# A minibinder for topoisomerase IV subunit A

The target is DNA topoisomerase IV subunit A from an unclassified Hydrogenophilales bacterium, possibly just one domain of it. The binder is a 68-residue miniprotein.

Target sequence: MAVEDGQIPLPPVPTTGDWVAVAASNGKALVFPIEEVKEGTGGKGVQLIKLDAGEKMTALTVFDGQTLMVEGAGKGKRSGRLKLSGENLARYRTHRAKKGSLLEKGMVASRLWKD

Starting binder: SRARLFFLILGDLGPEPARVIMARAERLGAEPVSLEQLAEDRYRITFSNGSSAVYEIKDDRATLLEEN

The predicted pose of the binder on its target:
């Protein structure tokens, strides 16, 4: 798309649209913009998070990219919750099909949801 | 188009499970919005209308176990 008034094109603004959050049995999670889920992957699934043998995706949600609720089994307890926002959420921001980052307190998430 | 993106997202479960889930979403007039693993081959899918369904997903098949 051409810029009509001669201004340089602004970079894409990552402030709107849906985001994807995914977590795995290895205690890792990541978030990325839903636009990274691209048509043309051959009719199979789209890899969302990079997993080693024996690891499985354990939770997935679409959310607003601002606040993510997390529930899962943590160290020493059967269930715990995290509320991720700001810099605490930003540490999980990456691209589709990456390994992600460990959740706090050794948590393995079983549920993710938008606030 | 958002339904198409959810189809691609759910495709990690396999093409047939994704198709089954999206067919339910269409019947409900809703979209899938989350997945929760309940056990090794068992998943809860929640839809935008607040309803949910539990599936056993294995070997590119999805079997409805429960709906709420």
């Amino acid at each position: 798309m051409a810029v009509e008034d001669g201004q340089i094109p602004l970079p894409p603004v990552p402030t709107t649209g849906d985001w994807v959050a995914v977590a795995a049995s290895n205690g890792k999670a990541l978030v990325f913009p839903i636009e990274e889920v691209k048509e043309g992957t051959g009719g199979k699934g789209v890899q969302l998070i990079k997993l080693d043998a024996g690891e499985k995706m354990t939770a997935l949600t679409v959310f607003d990219g601002q606040t993510l609720m997390v529930e899962g089994a943590g160290k020493g307890k059967r269930s715990g919750r995290l509320k991720l926002s700001g810099e605490n959420l930003a540490r999980y921001r990456t691209h589709r099909a990456k390994k992600g980052s460990l959740l706090e307190k050794g948590m393995v998430a079983s549920r993710l949801w938008k606030d | 188009s958002r339904a198409r993106l959810f189809f691609l997202i759910l495709g990690d479960l396999g093409p047939e499970p994704a198709r089954v889930i999206m067919a339910r979403a269409e019947r409900l007039g809703a979209e899938p919005v989350s997945l929760e693993q309940l056990a090794e081959d068992r998943y809860r899918i929640t839809f935008s209308n607040g309803s949910s369904a539990v599936y056993e997903i294995k070997d590119d098949r999805a079997t409805l176990l429960e709906e709420n």

The target's site includes a strand running from T58 to V62, nearby S110 and R111, helical I34, and loop residues such as V37, V46 and L48. The binder meets it with its first helix and first strand. All structures and binding changes here come from a model's predictions, and none is measured.

## 1. T46E

Q: Binder T46, on the second strand, makes no lasting contact with the target. What does T46E do?

A: Predicted binding is essentially unchanged. The glutamate only grazes target R111, probably too lightly for its charge to help. The starting binder remains the best design so far.

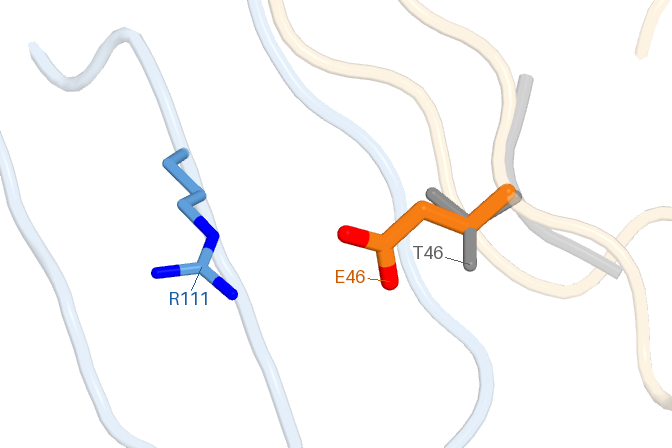
T46E near target R111, with the old side chain gray, the new one orange and target residues blue. Each close-up shows one of several predicted models, with close polar atoms joined by dashes; the text goes by what most predictions agree on, which may be fewer bonds.

## 2. I9G

Q: In the first helix, binder I9 nestles among target I34, V37, L48 and L60. What happens with I9G?

A: The predicted effect is neutral, and I9 stays. The binder repositions, glycine just brushes target V46 and L48, and binder L35 loses its side-chain contact with target L60. The contacts do not explain this tolerance.

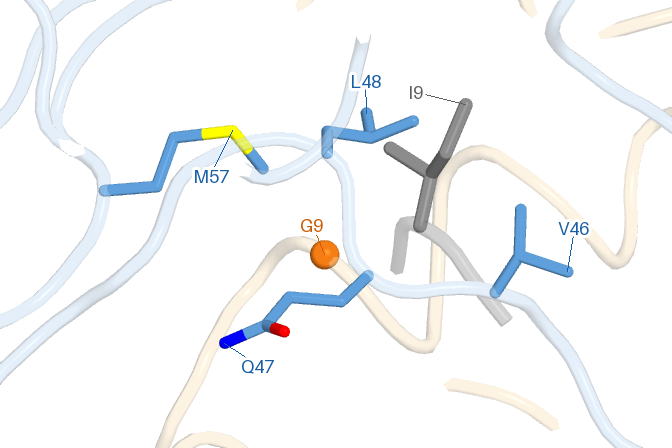
I9G with target V46, Q47, L48 and M57, the old binder overlaid on the new pose.

## 3. D12I

Q: Binder D12, in the same helix, skims target G45, V46 and Q47. How does D12I fare?

A: The mutant is predicted to bind more weakly and is dropped. The model cannot place it reliably, so any reason is tentative, but this loop may prefer a polar neighbor.

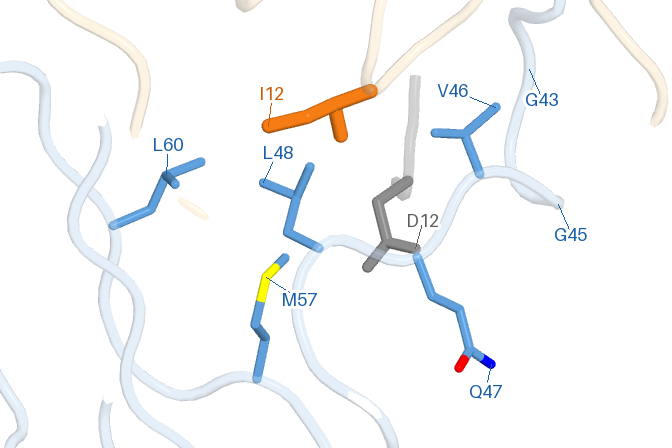
D12I beside target G45, V46, Q47 and L48.

## 4. L35D and Y43F

Q: Binder L35, on the first strand, lies against target L60 and hydrogen-bonds with its backbone, while second-strand Y43 grazes target M57. What do L35D and Y43F do together?

A: The predicted effect is negative, and neither is kept. No dependable placement emerges. A charge beside target L60 could be costly, but the mutations are not tested separately.

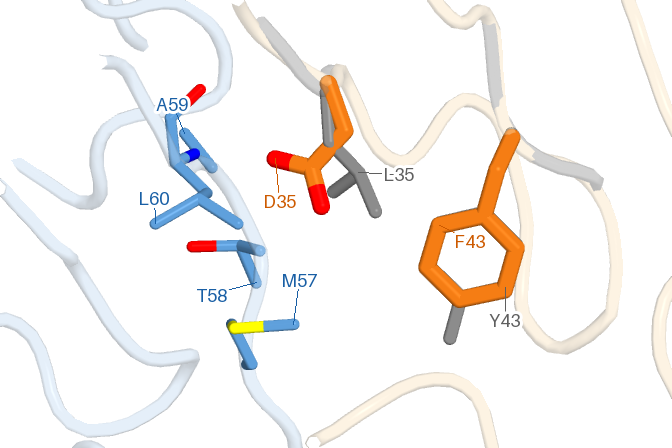
L35D and Y43F overlaid on the earlier pose, with target M57 through L60.

## 5. L5R and I9V

Q: Binder L5 brushes target I34 and V37, one helical turn from I9 and its hydrophobic cluster. What follows from L5R with I9V?

A: Predicted binding hardly moves, so both are set aside. Arginine finds no stable partner, and valine keeps only target L60. Possibly in compensation, binder D12 meets target L48 and M57, and binder E40 hydrogen-bonds with target K56.

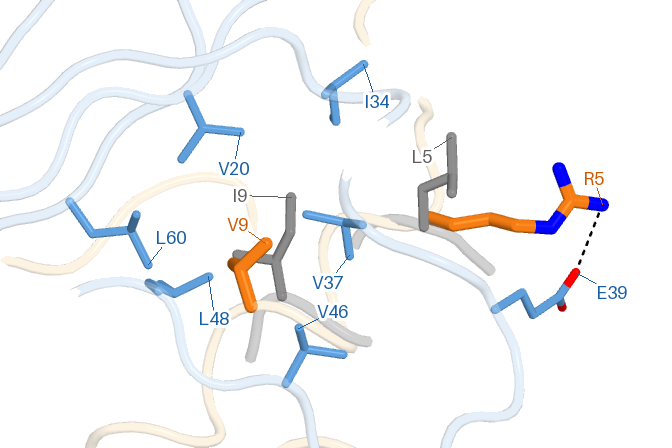
L5R and I9V near target I34, V37, L48 and L60.

## 6. Q37T

Q: First-strand binder Q37 rests on target T58 and pairs with its backbone. What does Q37T change?

A: This mutant is predicted to bind much more tightly and becomes the best design so far. Threonine keeps the pairing, adds backbone pairing and side-chain contact with target S110, and hydrogen-bonds to the backbone of target T58. Its short, hydroxyl-bearing side chain seems to anchor the strand, although binder L35 slips off the target L60 side chain.

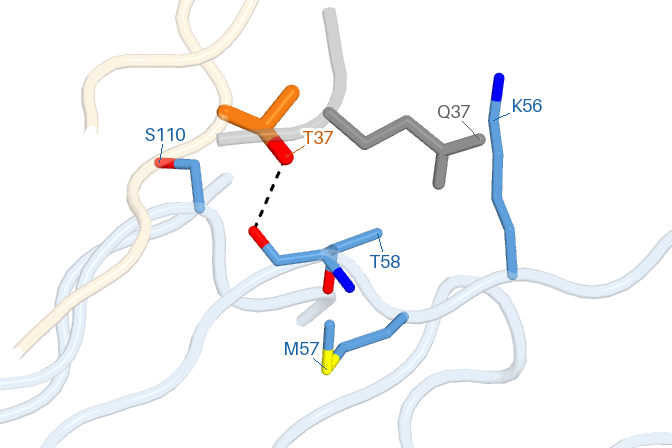
Q37T with target K56, M57, T58 and S110.

## 7. L35V

Q: Binder L35 now leans on target A59, still paired with the target L60 backbone. What about L35V?

A: The predicted effect is negative, so leucine stays. Valine keeps the pairing and touches the target L60 side chain as the binder moves. These contacts offer no clear reason for the loss.

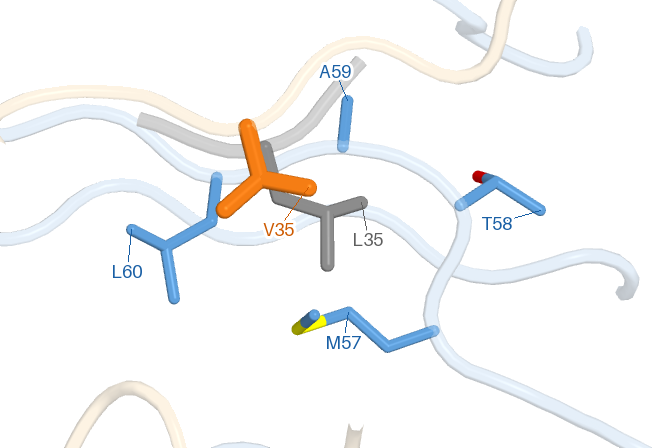
L35V beside target M57 through L60.

## 8. T37G

Q: Binder T37 engages target T58 and S110 through both backbone and side chain. What does T37G do?

A: Weaker binding is predicted, and threonine is retained. Backbone pairing survives, and binder E40 gains a salt bridge with target K56. The missing side-chain interactions and glycine's flexibility probably outweigh that gain.

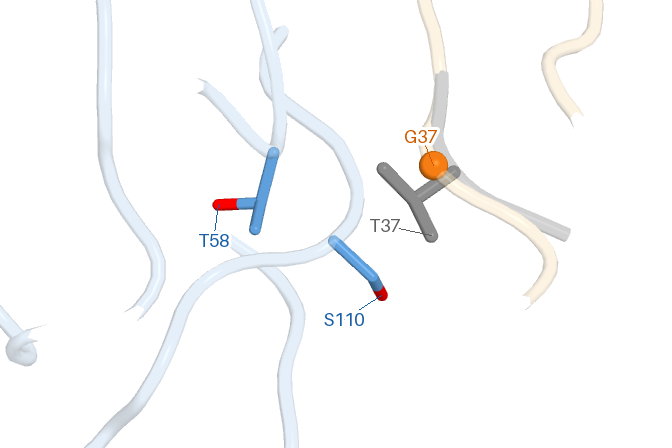
T37G with target T58 and S110.

## 9. F6M and L35V

Q: Binder F6, in the first helix, contacts target I34 and V62, and binder L35 meets target A59 and L60. How do F6M and L35V fare together?

A: The predicted effect is positive, giving a new best design so far. Methionine retains target V62, valine sits against target L60, and binder T37 loses side-chain contact with target S110. Since L35V alone was unfavorable, flexible methionine may let the valine settle, though F6M is never tested alone.

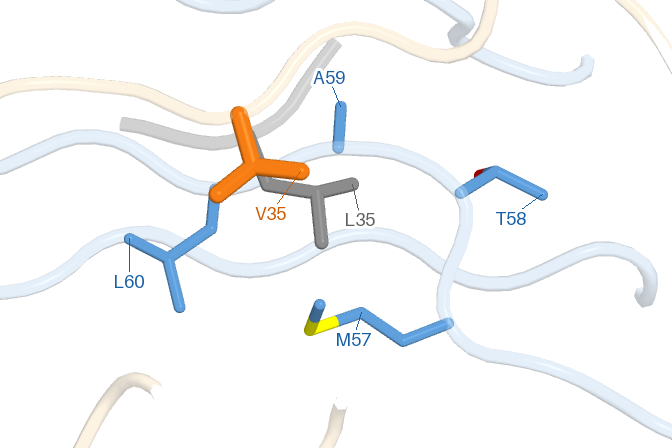
L35V in the double mutant, with target M57 through L60.

## 10. G11Q

Q: Binder G11, in the first helix, makes only glancing contact with target G45. What does G11Q bring?

A: Tighter binding is predicted, and the mutation is carried forward. Glutamine lies against target G45, while binder R2 gains contact with target I34 and binder I9 with target L48. The longer side chain likely reaches the loop better and may also steady the helix.

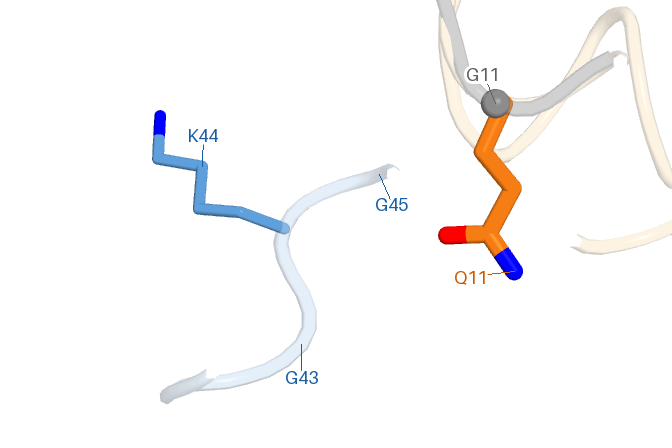
G11Q beside target G43, K44 and G45.

## 11. V35I and E36D

Q: Binder V35 touches and pairs with target L60, and neighboring E36 rests on target R111. What comes of V35I with E36D?

A: The pair is predicted to bind more weakly and is discarded. The strand slides, bringing isoleucine to target T61 and V62, and aspartate to target T61, W113 and a salt bridge with K114. Despite other new contacts, binder I9 loses target L48, binder D12 loses target M57, and binder V33 unpairs from target V62. The altered alignment may be the cost.

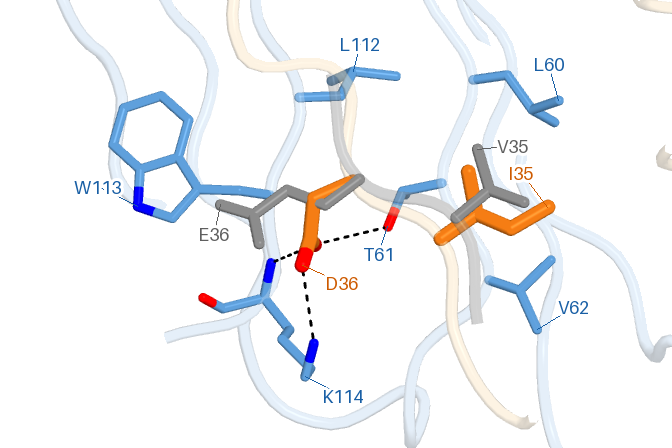
V35I and E36D with target L60 through V62 and L112 through K114, the old binder overlaid on the new pose.

## 12. R2P and T37Q

Q: Binder R2, at the start of the helix, touches target I34, while binder T37 bonds with target T58 and S110. What do R2P and T37Q produce?

A: The predicted effect is strongly negative, and neither is adopted. Proline makes no lasting contact, and binder L5 loses target V37. Glutamine keeps the backbone pairing but lacks threonine's extra hydrogen bond. Either mutation could contribute.

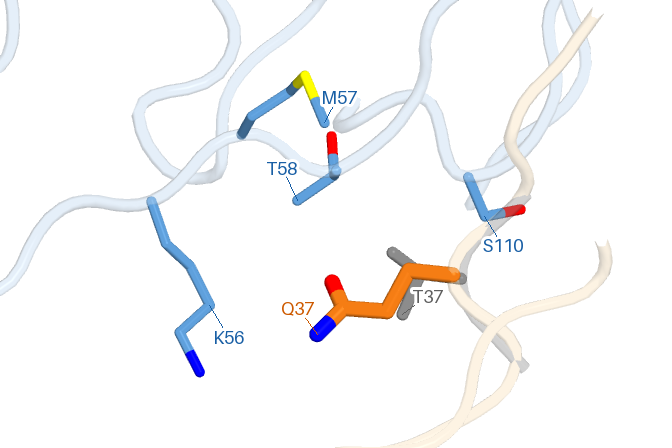
T37Q with target K56, M57, T58 and S110.

## 13. V35A

Q: Binder V35 holds target L60 by backbone and side chain. What happens with V35A?

A: Predicted binding is far weaker, so valine stays. The strand slips, pairing alanine with target V62 and binder T37 with target L60. Binder M6, I9 and D12 lose target V62, L48 and M57, respectively. Alanine is probably too small to hold the alignment.

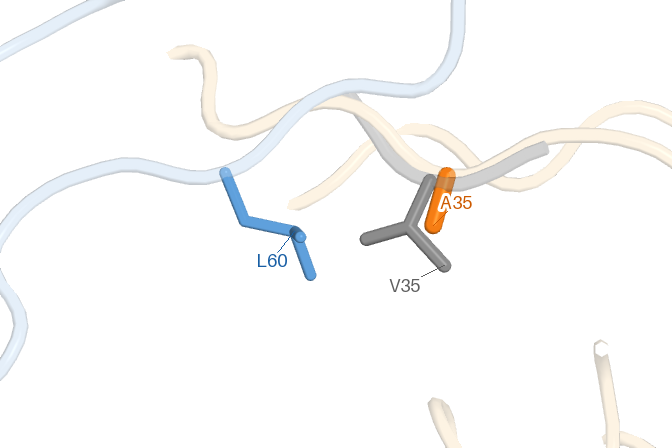
V35A with target L60, the old binder overlaid on the new pose.

## 14. V33S and V35Q

Q: On the first strand, binder V33 pairs with target V62, and binder V35 with target L60. How do V33S and V35Q fare?

A: This mutant is predicted to bind much more weakly and is dropped. Both pairings persist, serine adds a backbone hydrogen bond to target T61, and glutamine still touches target L60. The contacts do not explain the loss, though polar side chains may suit this greasy stretch poorly.

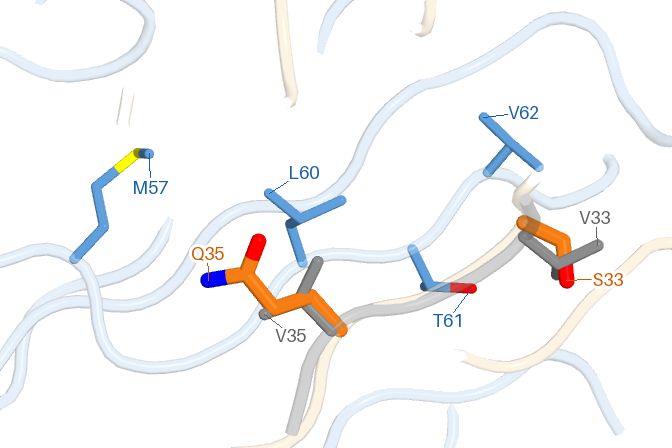
V33S and V35Q with target M57, L60, T61 and V62.

## 15. M6E

Q: Binder M6 rests against target V62. What does M6E do?

A: A large negative effect is predicted, and methionine remains. Glutamate finds no steady partner, the binder moves, and binder R2 and I9 both lose target I34. A charge likely fits badly on this hydrophobic patch.

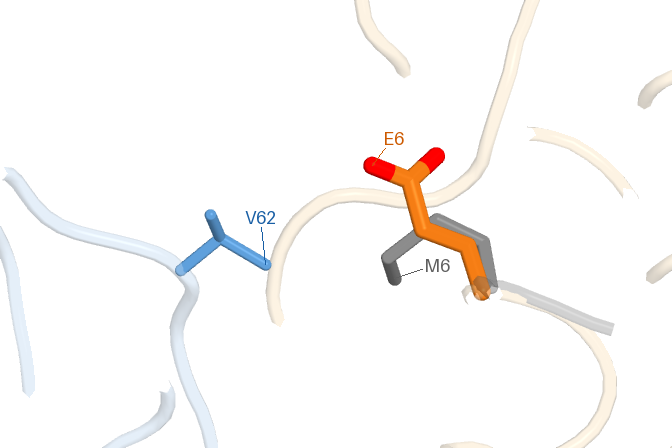
M6E near target V62.

## 16. T37I

Q: Binder T37 pairs with target T58 and S110 and adds a side-chain hydrogen bond to the former's backbone. What about T37I?

A: Much weaker binding is predicted, so threonine stays. Isoleucine still touches and pairs with target T58 but loses the other bonds, and binder M6 leaves target V62. Both side chains are beta-branched, suggesting that threonine's hydroxyl and smaller size matter.

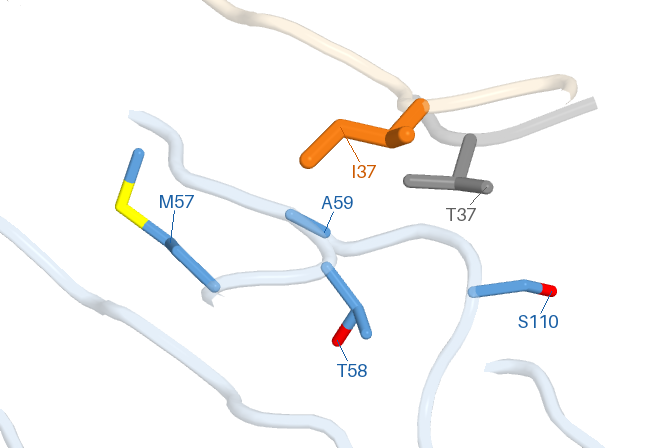
T37I with target M57, T58, A59 and S110.

## 17. R2P

Q: Binder R2 lies against target I34. What does R2P do alone?

A: The predicted effect is strongly negative, and arginine is kept. Proline has no lasting target contact, probably because it lacks arginine's reach. This mutation could by itself account for the loss in mutant 12.

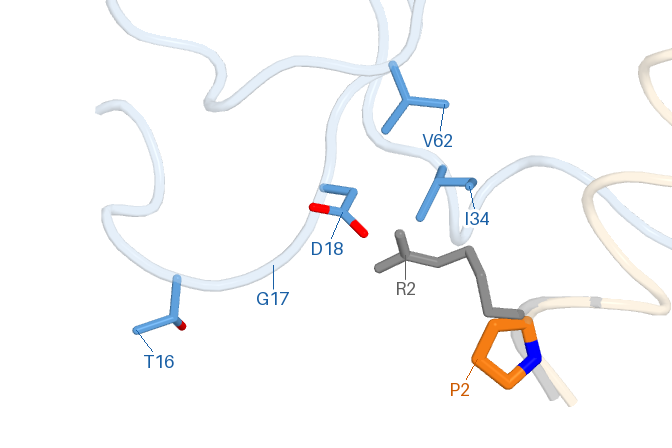
R2P near target D18, I34 and V62.

## What this target wants

The best design overall is mutant 10, carrying F6M, G11Q, L35V and Q37T. It is predicted to bind much more tightly than the start, with a confidently modelled interface.

Final binder: SRARLMFLILQDLGPEPARVIMARAERLGAEPVSVETLAEDRYRITFSNGSSAVYEIKDDRATLLEEN

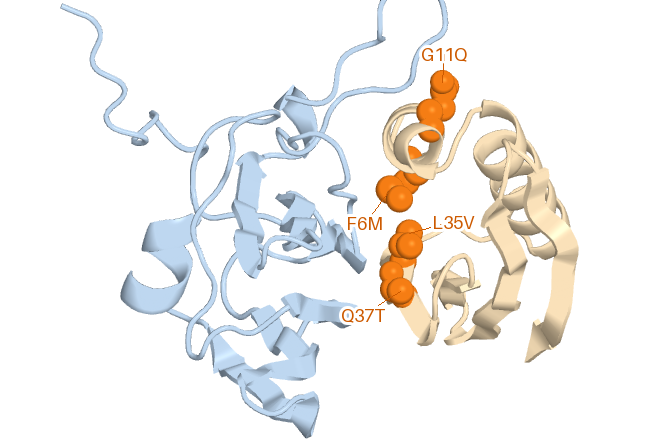
The final complex, with the target pale blue, the binder pale orange and side chains that differ from the start as orange spheres.

The predictions favor a binder strand whose positions 33, 35 and 37 pair with target V62, L60 and T58. Binder position 37 does best with threonine, which also reaches target S110. Position 35 favors a mid-sized hydrophobic side chain, with valine helpful only alongside M6.

On the binder helix, they favor long-reaching arginine at 2, methionine at 6 against target V62, and glutamine at 11 against target G45. Binder I9 contacts a hydrophobic cluster, yet smaller residues are tolerated there in the starting design.

The predictions disfavor binder proline at 2, glutamate at 6, isoleucine at 12, alanine at 35, and glycine, glutamine or isoleucine at 37. Polar residues at 33 and 35 and mutations that slide the strand also look unfavorable, although the polar ones are tested only in pairs.